Antibody Fv variants against bacterial ribosomal protein uS19

The site on uS19, a protein of the bacterial small ribosomal subunit, posed a problem of mixed chemistry. Exposed strands carrying aromatic and aliphatic side chains lay between an acidic helical turn and lysine-bearing loops, so a binder had to cover nonpolar surface while accommodating charges of both signs.

Target sequence: MGRSIKKGPYVQPVLLKRIQEMNKAGAKKIIKTWSRSSTIFPEFVGHTIAVHDGRKHVPVYITEDMVGHRLGEFAPTRTFRGHSGSKTTAPAASGASAASSTPAAGNKG

Starting Fv: VH: QITLKESGPTLVKPTQTLTLTCTFSGFSLSAIGSGVSWIRQPPGKALEWLALIFRSDRKENNPSLKSRLTVTKDTSKNQVVLTMTNMDPVDTATYYCARIAGSLYFDYWGQGTLVTVSS VL: DIQMTQSPSSLSTSVGDRVTITCRASQGEIIFVAWYQQKPGKAPKLLIYEAYRLQSGVASRFSGSGSGTDFTFTISSLQPEDVATYFCQQYLYRPLTFGQGTKLEIK

Structure prediction before any mutation:
Amino acid sequence: MGRSIKKGPYVQPVLLKRIQEMNKAGAKKIIKTWSRSSTIFPEFVGHTIAVHDGRKHVPVYITEDMVGHRLGEFAPTRTFRGHSGSKTTAPAASGASAASSTPAAGNKG
Amino acid sequence: QITLKESGPTLVKPTQTLTLTCTFSGFSLSAIGSGVSWIRQPPGKALEWLALIFRSDRKENNPSLKSRLTVTKDTSKNQVVLTMTNMDPVDTATYYCARIAGSLYFDYWGQGTLVTVSS
Amino acid sequence: DIQMTQSPSSLSTSVGDRVTITCRASQGEIIFVAWYQQKPGKAPKLLIYEAYRLQSGVASRFSGSGSGTDFTFTISSLQPEDVATYFCQQYLYRPLTFGQGTKLEIK
């Protein structure tokens, strides 16, 4: 209906384009990105996106309940301590294993 | 501590529908991106991925089993249910449920339940 | 579908020996491989994820390596409790697929 005052959430244009191309082609590949600030769009769902956490690419399997969140929320830059309610679902009850890993396929995990 | 346990019938006749329940504790499906998967192992054979379900209600089935599989969840009961239609003796296997870790690998598994399909 | 082919299918060796098991993907650029241990009558236990990362609580004698299509699982010094079947799994492509297993025994 109406559009947001800011014309919508941020996403790195190259990342969105790559995902759209993969969706058209039905291709399955790891998508590596440094764009932690990109918003997860519905087109991302079902892809594995390896998000850089400052040291390595952490694979994140994208599910519907992640839409609207930023990619960086699922690849934390350090071990969780003192963050309440901010444990990412990249752990899916064990996110530390995904978040602390070198580049791997996005997980469900 | 995290545990999962499969329950349901251990003997099923051909053409019948199998319903298995995974009951788990030590974690829940309340976390964003959390999920449970079903995997089976025929006697002496490789593990075969069947299906998965996430908190978001995203579901994926192994295409080799077509539409025979239905997976549902009850988050308040910590349960995930697998339904598999038109059972055949080749479906005889140990059925496992497992927690989906941060990616599509499985960090905790139930003990498994053997389901035998015979007349 | 990505097939994961393990080698050898069985292995018999002595306590203290180095054990090497390989897993080959039918097509390349698989980096997301997990390794599981399964003892008779028991469920699989996750040992390694992301090809080389050790799962919490798993002994340091277990390790993994590899890239592309070729992945290796190693036990640096075999212990009696390591008698089991070992499986690899790829988790990048659907369907998720497992290797056929390697049965490890002690002479």

All structures and binding effects here were model predictions, and experiments might show something different. Binder residues are marked HC or LC for the heavy or light chain, and numbering is sequential along each chain. Each mutant was made from, and compared with, the best design up to that point, called the reference.

What HC F54Q did, basically, was sharply reduce predicted binding. In the starting design, this CDR-H2 phenylalanine lay against target Y61 and T63. The mutant gave no reliable pose, so the glutamine's contacts were unknown, but a flexible polar amide was probably a poor substitute for a broad nonpolar ring.

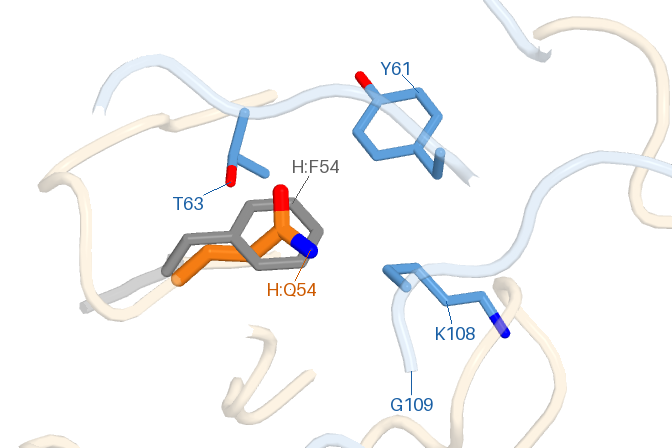
HC F54Q laid onto the earlier pose near target Y61 and T63, with the old side chain gray, the new one orange and target residues blue. In every panel, a dashed line is a polar contact in that particular model; some don't hold up in repeat predictions, and the text doesn't count them.

The HC F54D mutant's predicted affinity for the target also decreased greatly. It gave up the same ring beside target Y61 and T63 and could not be placed with confidence. A negative charge near the acidic turn may have hurt, but since neutral glutamine also fared badly, lost aromatic packing was the simpler inference. HC F54 stayed.

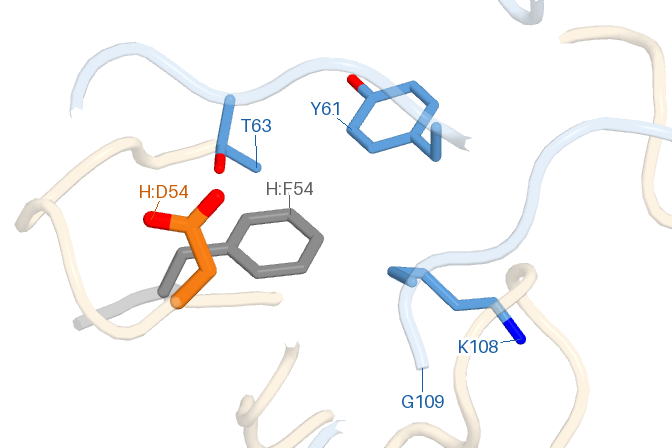
HC F54D laid onto the earlier pose, with target Y61 and T63.

HC S34F, within CDR-H1, disfavored binding in the model. The serine had no consistent contact with the target, and the mutant had no dependable pose, so contacts did not explain the loss. The much larger side chain may have disturbed the shape of the loop.

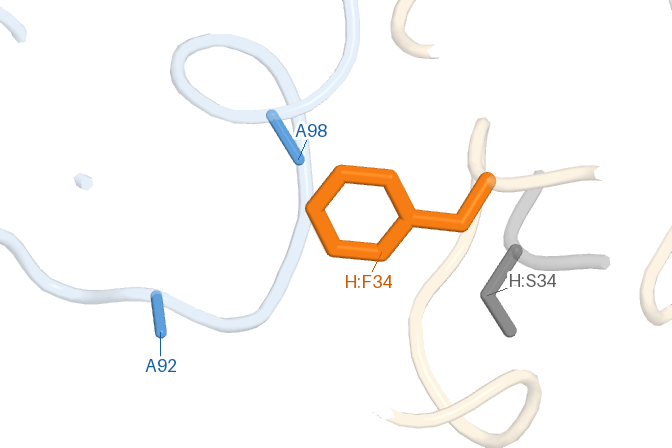
HC S34F, shown with target A92 and A98.

It seemed from the prediction that the HC S56F mutant bound less strongly than the reference. This CDR-H2 serine had hydrogen-bonded to target E64 and rested against E64 and D65. The mutant's placement was uncertain, but phenylalanine has no hydroxyl to donate that bond and probably made a poor neighbor for the carboxylates. The starting design remained the reference.

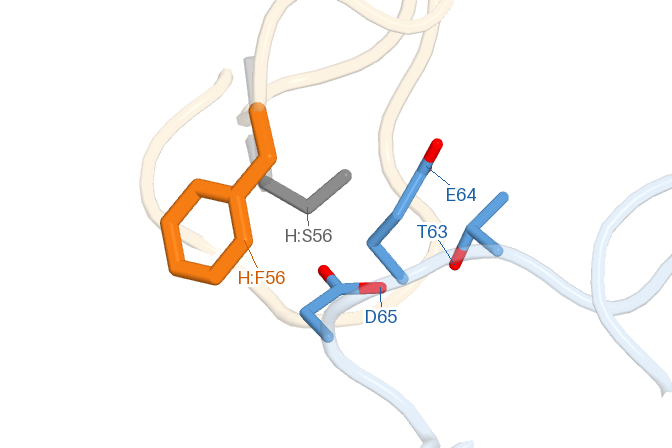
HC S56F beside target T63, E64 and D65.

For HC A101Y/G102T, the summary was a large predicted improvement, and this mutant became the reference. In CDR-H3, HC G102 had only grazed target P59 and Y61, whereas the threonine formed a backbone-to-backbone hydrogen bond with Y61 and packed against M66. Neither alanine nor tyrosine at HC 101 held a steady contact at this stage. As the pose shifted, HC R58 reached target T63, LC I30 met target I30 and K32, and HC G33 lost its backbone hydrogen bond to target D65. Threonine favors an extended backbone and may have helped the loop pair with the target strand, but neither replacement was tried alone, so the gain belonged to the pair.

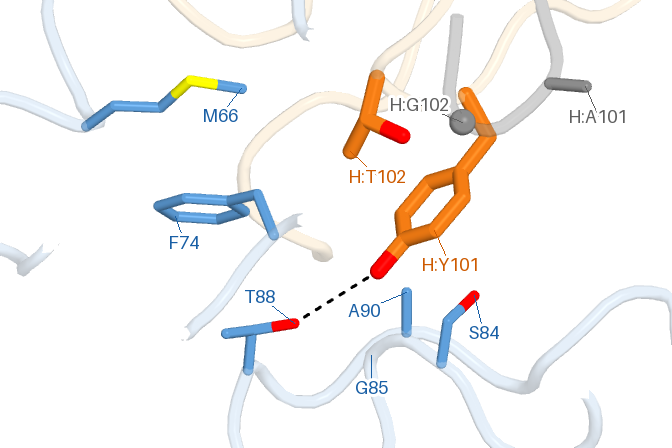
HC A101Y/G102T, with the old binder laid onto the new pose and target M66 and F74 among the residues drawn.

Modelled engagement of the target by the LC Y49T mutant persisted essentially unchanged. This framework position made no lasting target contact as either tyrosine or threonine, which fitted the neutral result even though the pose moved. The replacement was not kept.

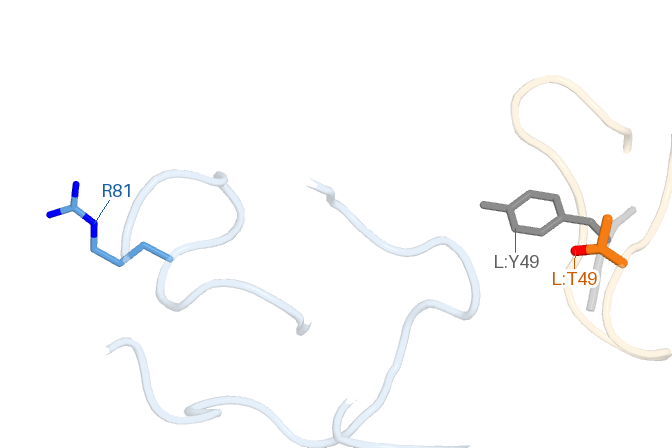
LC Y49T, shown with target R81.

What HC F54W/S103M did was reduce predicted binding. Tryptophan retained the phenylalanine's contacts with target Y61 and T63. In CDR-H3, methionine traded the serine's hydrogen bond to the target P59 backbone for packing against T48, P59, V60 and Y61. The shifted pose added contacts elsewhere, including HC T102 with target V60, but HC R58 no longer lay against target V45, Y61 and T63. The new packing apparently did not repay those losses, although the cost could not be assigned to either replacement.

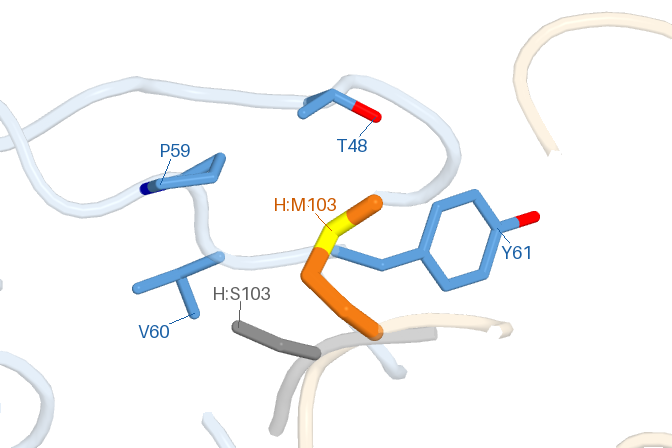
HC S103M with target T48, P59, V60 and Y61.

The computed affinity of the HC S56L/R58Y mutant fell steeply. In the reference, HC S56 hydrogen-bonded to target E64, while HC R58, also in CDR-H2, formed a salt bridge with E64, hydrogen-bonded to Y61 and lay along V45, Y61, T63 and E64. No trustworthy pose emerged for the mutant. Depriving E64 of both the serine hydroxyl and a countercharge was a plausible cause.

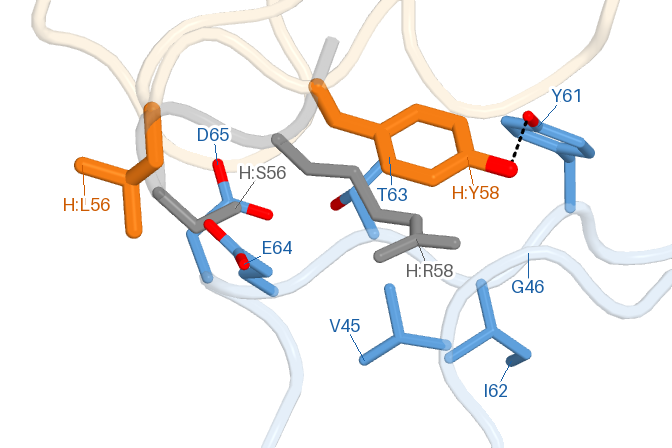
HC S56L/R58Y with target V45, Y61, T63, E64 and D65.

HC E60W, within CDR-H2, strongly disfavored predicted binding. Glutamate had both touched target Y61 and hydrogen-bonded to it, and tryptophan kept only the packing. In the altered pose, HC L104 left Y61, HC R58 left target V45 and T63, and LC E50 came near the like charge of target D53. The bulky indole seemed to unsettle its neighbors as well as remove a hydrogen-bond acceptor. The reference was still HC A101Y/G102T.

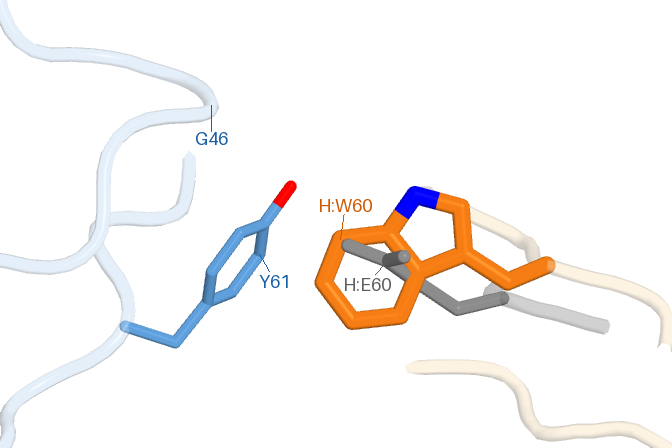
HC E60W beside target G46 and Y61.

The LC S56Y mutant appeared, in the model, to bind about as strongly as the reference. The CDR-L2 serine had no regular target partner, while the tyrosine reached target A105 and G106 in a shifted pose. These residues lay in the probably flexible C-terminal tail, where added contact may have been worth little. The serine was retained.

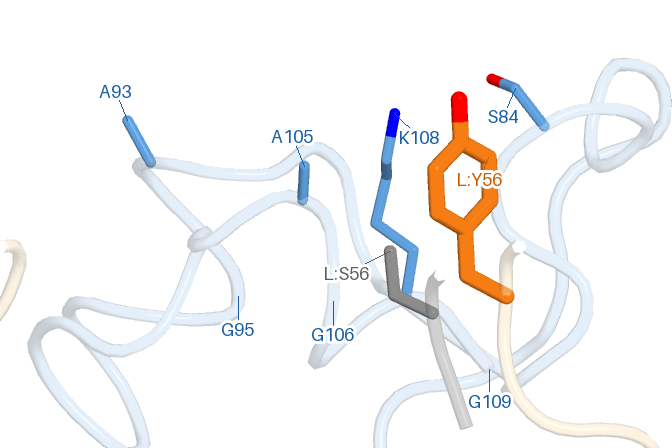
LC S56Y with target residues including A105, G106 and K108.

HC A31Y amounted to a neutral change in predicted binding and was not carried forward. The pose moved, but neither the alanine nor the tyrosine at this CDR-H1 position settled against the target. There appeared to be room for a ring without any useful partner for it.

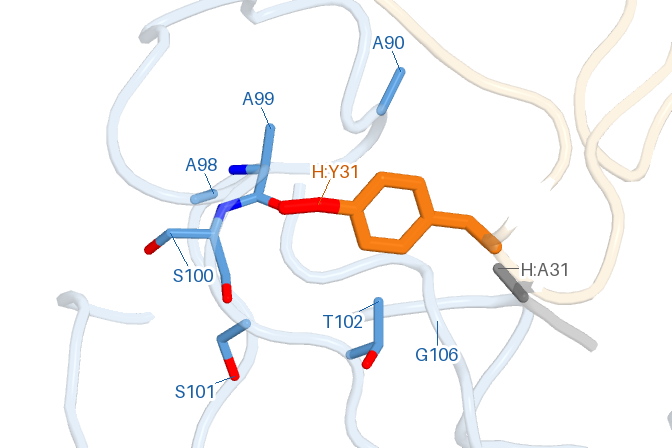
HC A31Y with target A98, A99, S100 and T102.

Predicted engagement of the target by the LC L92N mutant intensified, making it the new reference. Leucine in CDR-L3 had touched target I30 and T48, whereas asparagine touched only I30. With the change in pose, LC Y93 gained contact with target I30 and LC F32 lost it. These exchanges did not clearly explain the gain, though a polar amide may have suited the surroundings of target T48 better than leucine did.

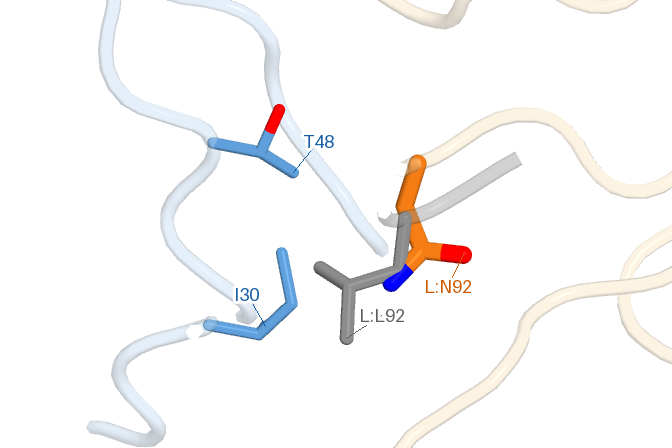
LC L92N beside target I30 and T48.

What HC G33F did, in short, was greatly weaken computed binding. The CDR-H1 glycine had only brushed target T63, D65 and M66. Phenylalanine packed against D65, M66 and F74, and HC R55 gained packing with D65, but neighboring HC I32 lost its hold on target M66, H69 and F74. The ring seemed to displace an isoleucine that already covered this patch well.

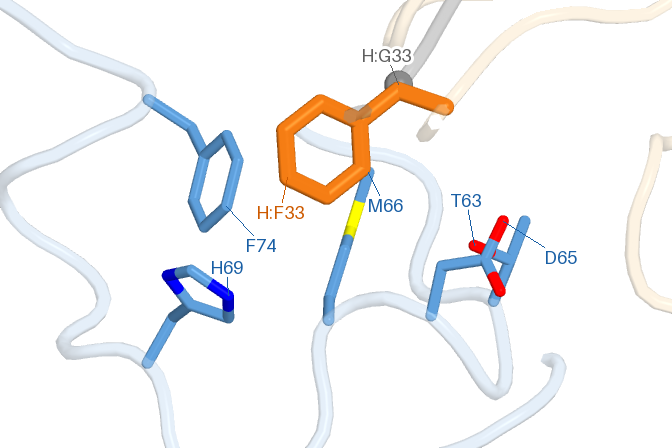
HC G33F with target T63, D65, M66, H69 and F74.

The HC R58L/LC Y49F mutant's predicted affinity dropped markedly. Leucine still touched target Y61 and T63 but lacked the arginine's salt bridge to E64, hydrogen bond to Y61 and reach to V45. LC 49 had no steady target contact before or after, and the pose shifted. Since threonine had been tolerated at LC 49, loss of the arginine was the likelier cause, though it was not isolated. Neither replacement was kept.

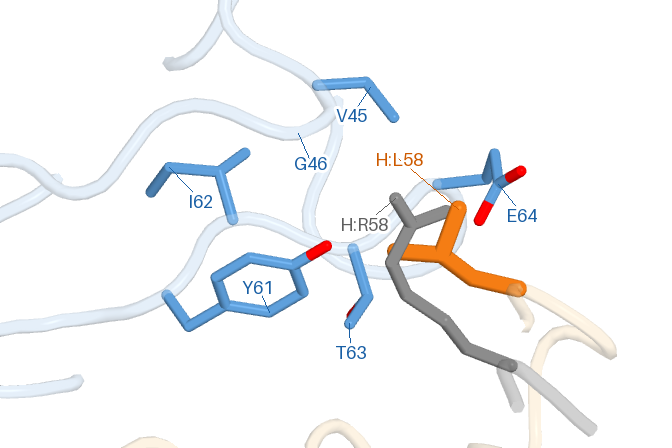
HC R58L with target V45, Y61, T63 and E64.

LC R94P, within CDR-L3, favored binding in the model and joined the reference. Arginine had hydrogen-bonded to target T48 and the G46 backbone while resting on Y61. Proline gave up those bonds, kept the Y61 contact and made a backbone hydrogen bond to target K28. In the new pose, the LC N92 backbone bonded to target T48, LC Y93 packed against K28, and LC F32 regained target I30. Proline may have stiffened the loop in a useful shape, and removing a positive charge near the target's lysines may also have helped.

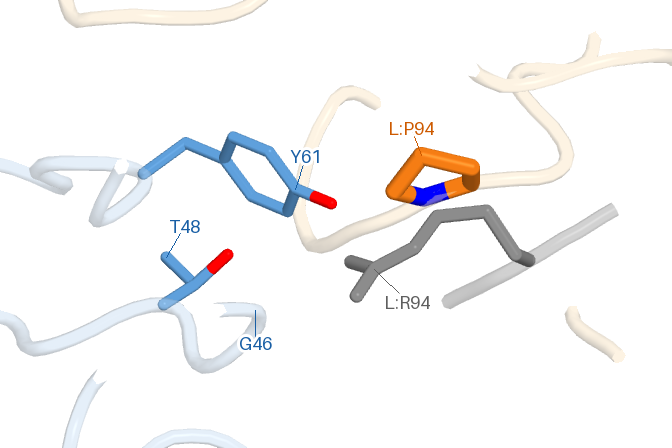
LC R94P beside target G46, T48 and Y61.

It seemed that the LC I30Y mutant, as modelled, bound about as strongly as the reference. Both side chains at this CDR-L1 position lay against target K32. The pose shifted, separating HC Y101 from target P103 and LC Y93 from target I30 with little net effect. The larger ring brought no evident advantage, and isoleucine stayed.

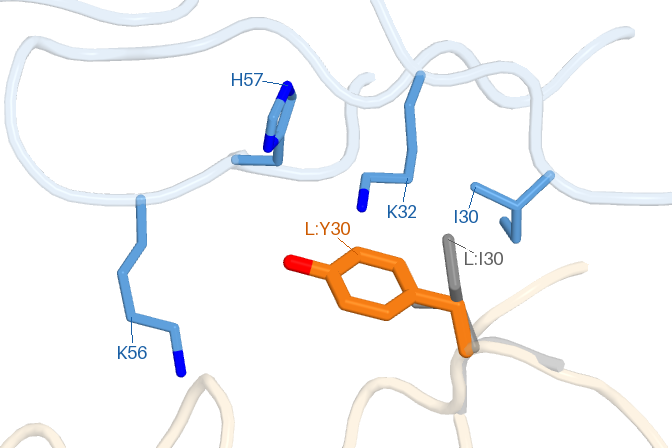
LC I30Y with target I30, K32, K56 and H57.

The best design overall combined HC A101Y/G102T with LC L92N/R94P. It was predicted to bind far better than the start, and its interface was modelled with confidence.

Final Fv: VH: QITLKESGPTLVKPTQTLTLTCTFSGFSLSAIGSGVSWIRQPPGKALEWLALIFRSDRKENNPSLKSRLTVTKDTSKNQVVLTMTNMDPVDTATYYCARIYTSLYFDYWGQGTLVTVSS VL: DIQMTQSPSSLSTSVGDRVTITCRASQGEIIFVAWYQQKPGKAPKLLIYEAYRLQSGVASRFSGSGSGTDFTFTISSLQPEDVATYFCQQYNYPPLTFGQGTKLEIK

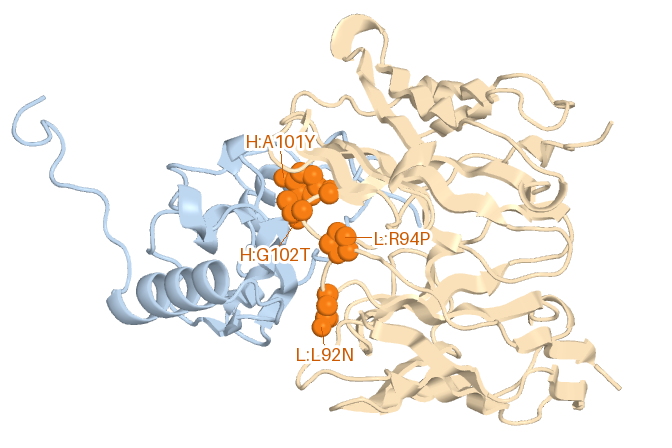
The whole final complex, with the target pale blue, the binder pale orange and the side chains that differ from the start as orange spheres.

Taken together, the predictions favored a binder that surrounded target Y61 with both packing and hydrogen bonds. HC F54, HC L104 and LC P94 supplied nonpolar contact, HC R58 and HC E60 supplied hydrogen bonds, and HC T102 and HC S103 bonded to the strand backbone at Y61 and P59. HC T102 was supported only together with HC Y101, which reached target S100, T102 and P103 in the final model. At the acidic turn, the preference was for positive charges and a small hydroxyl, with HC R58 and HC S56 at target E64 and HC R55 at D65. The patch around target M66 and F74 suited aliphatic HC I32 with glycine beside it, and the surface around target K28, I30 and T48 suited polar LC N92 and rigid LC P94.

The predictions argued against polar or acidic replacements at HC 54, bulky rings at HC 33 and HC 34, and exchanging the polar contacts of CDR-H2 for hydrophobic bulk. Tyrosines added at the periphery, at HC 31, LC 30 or LC 56, were tolerated but offered no expected gain in binding.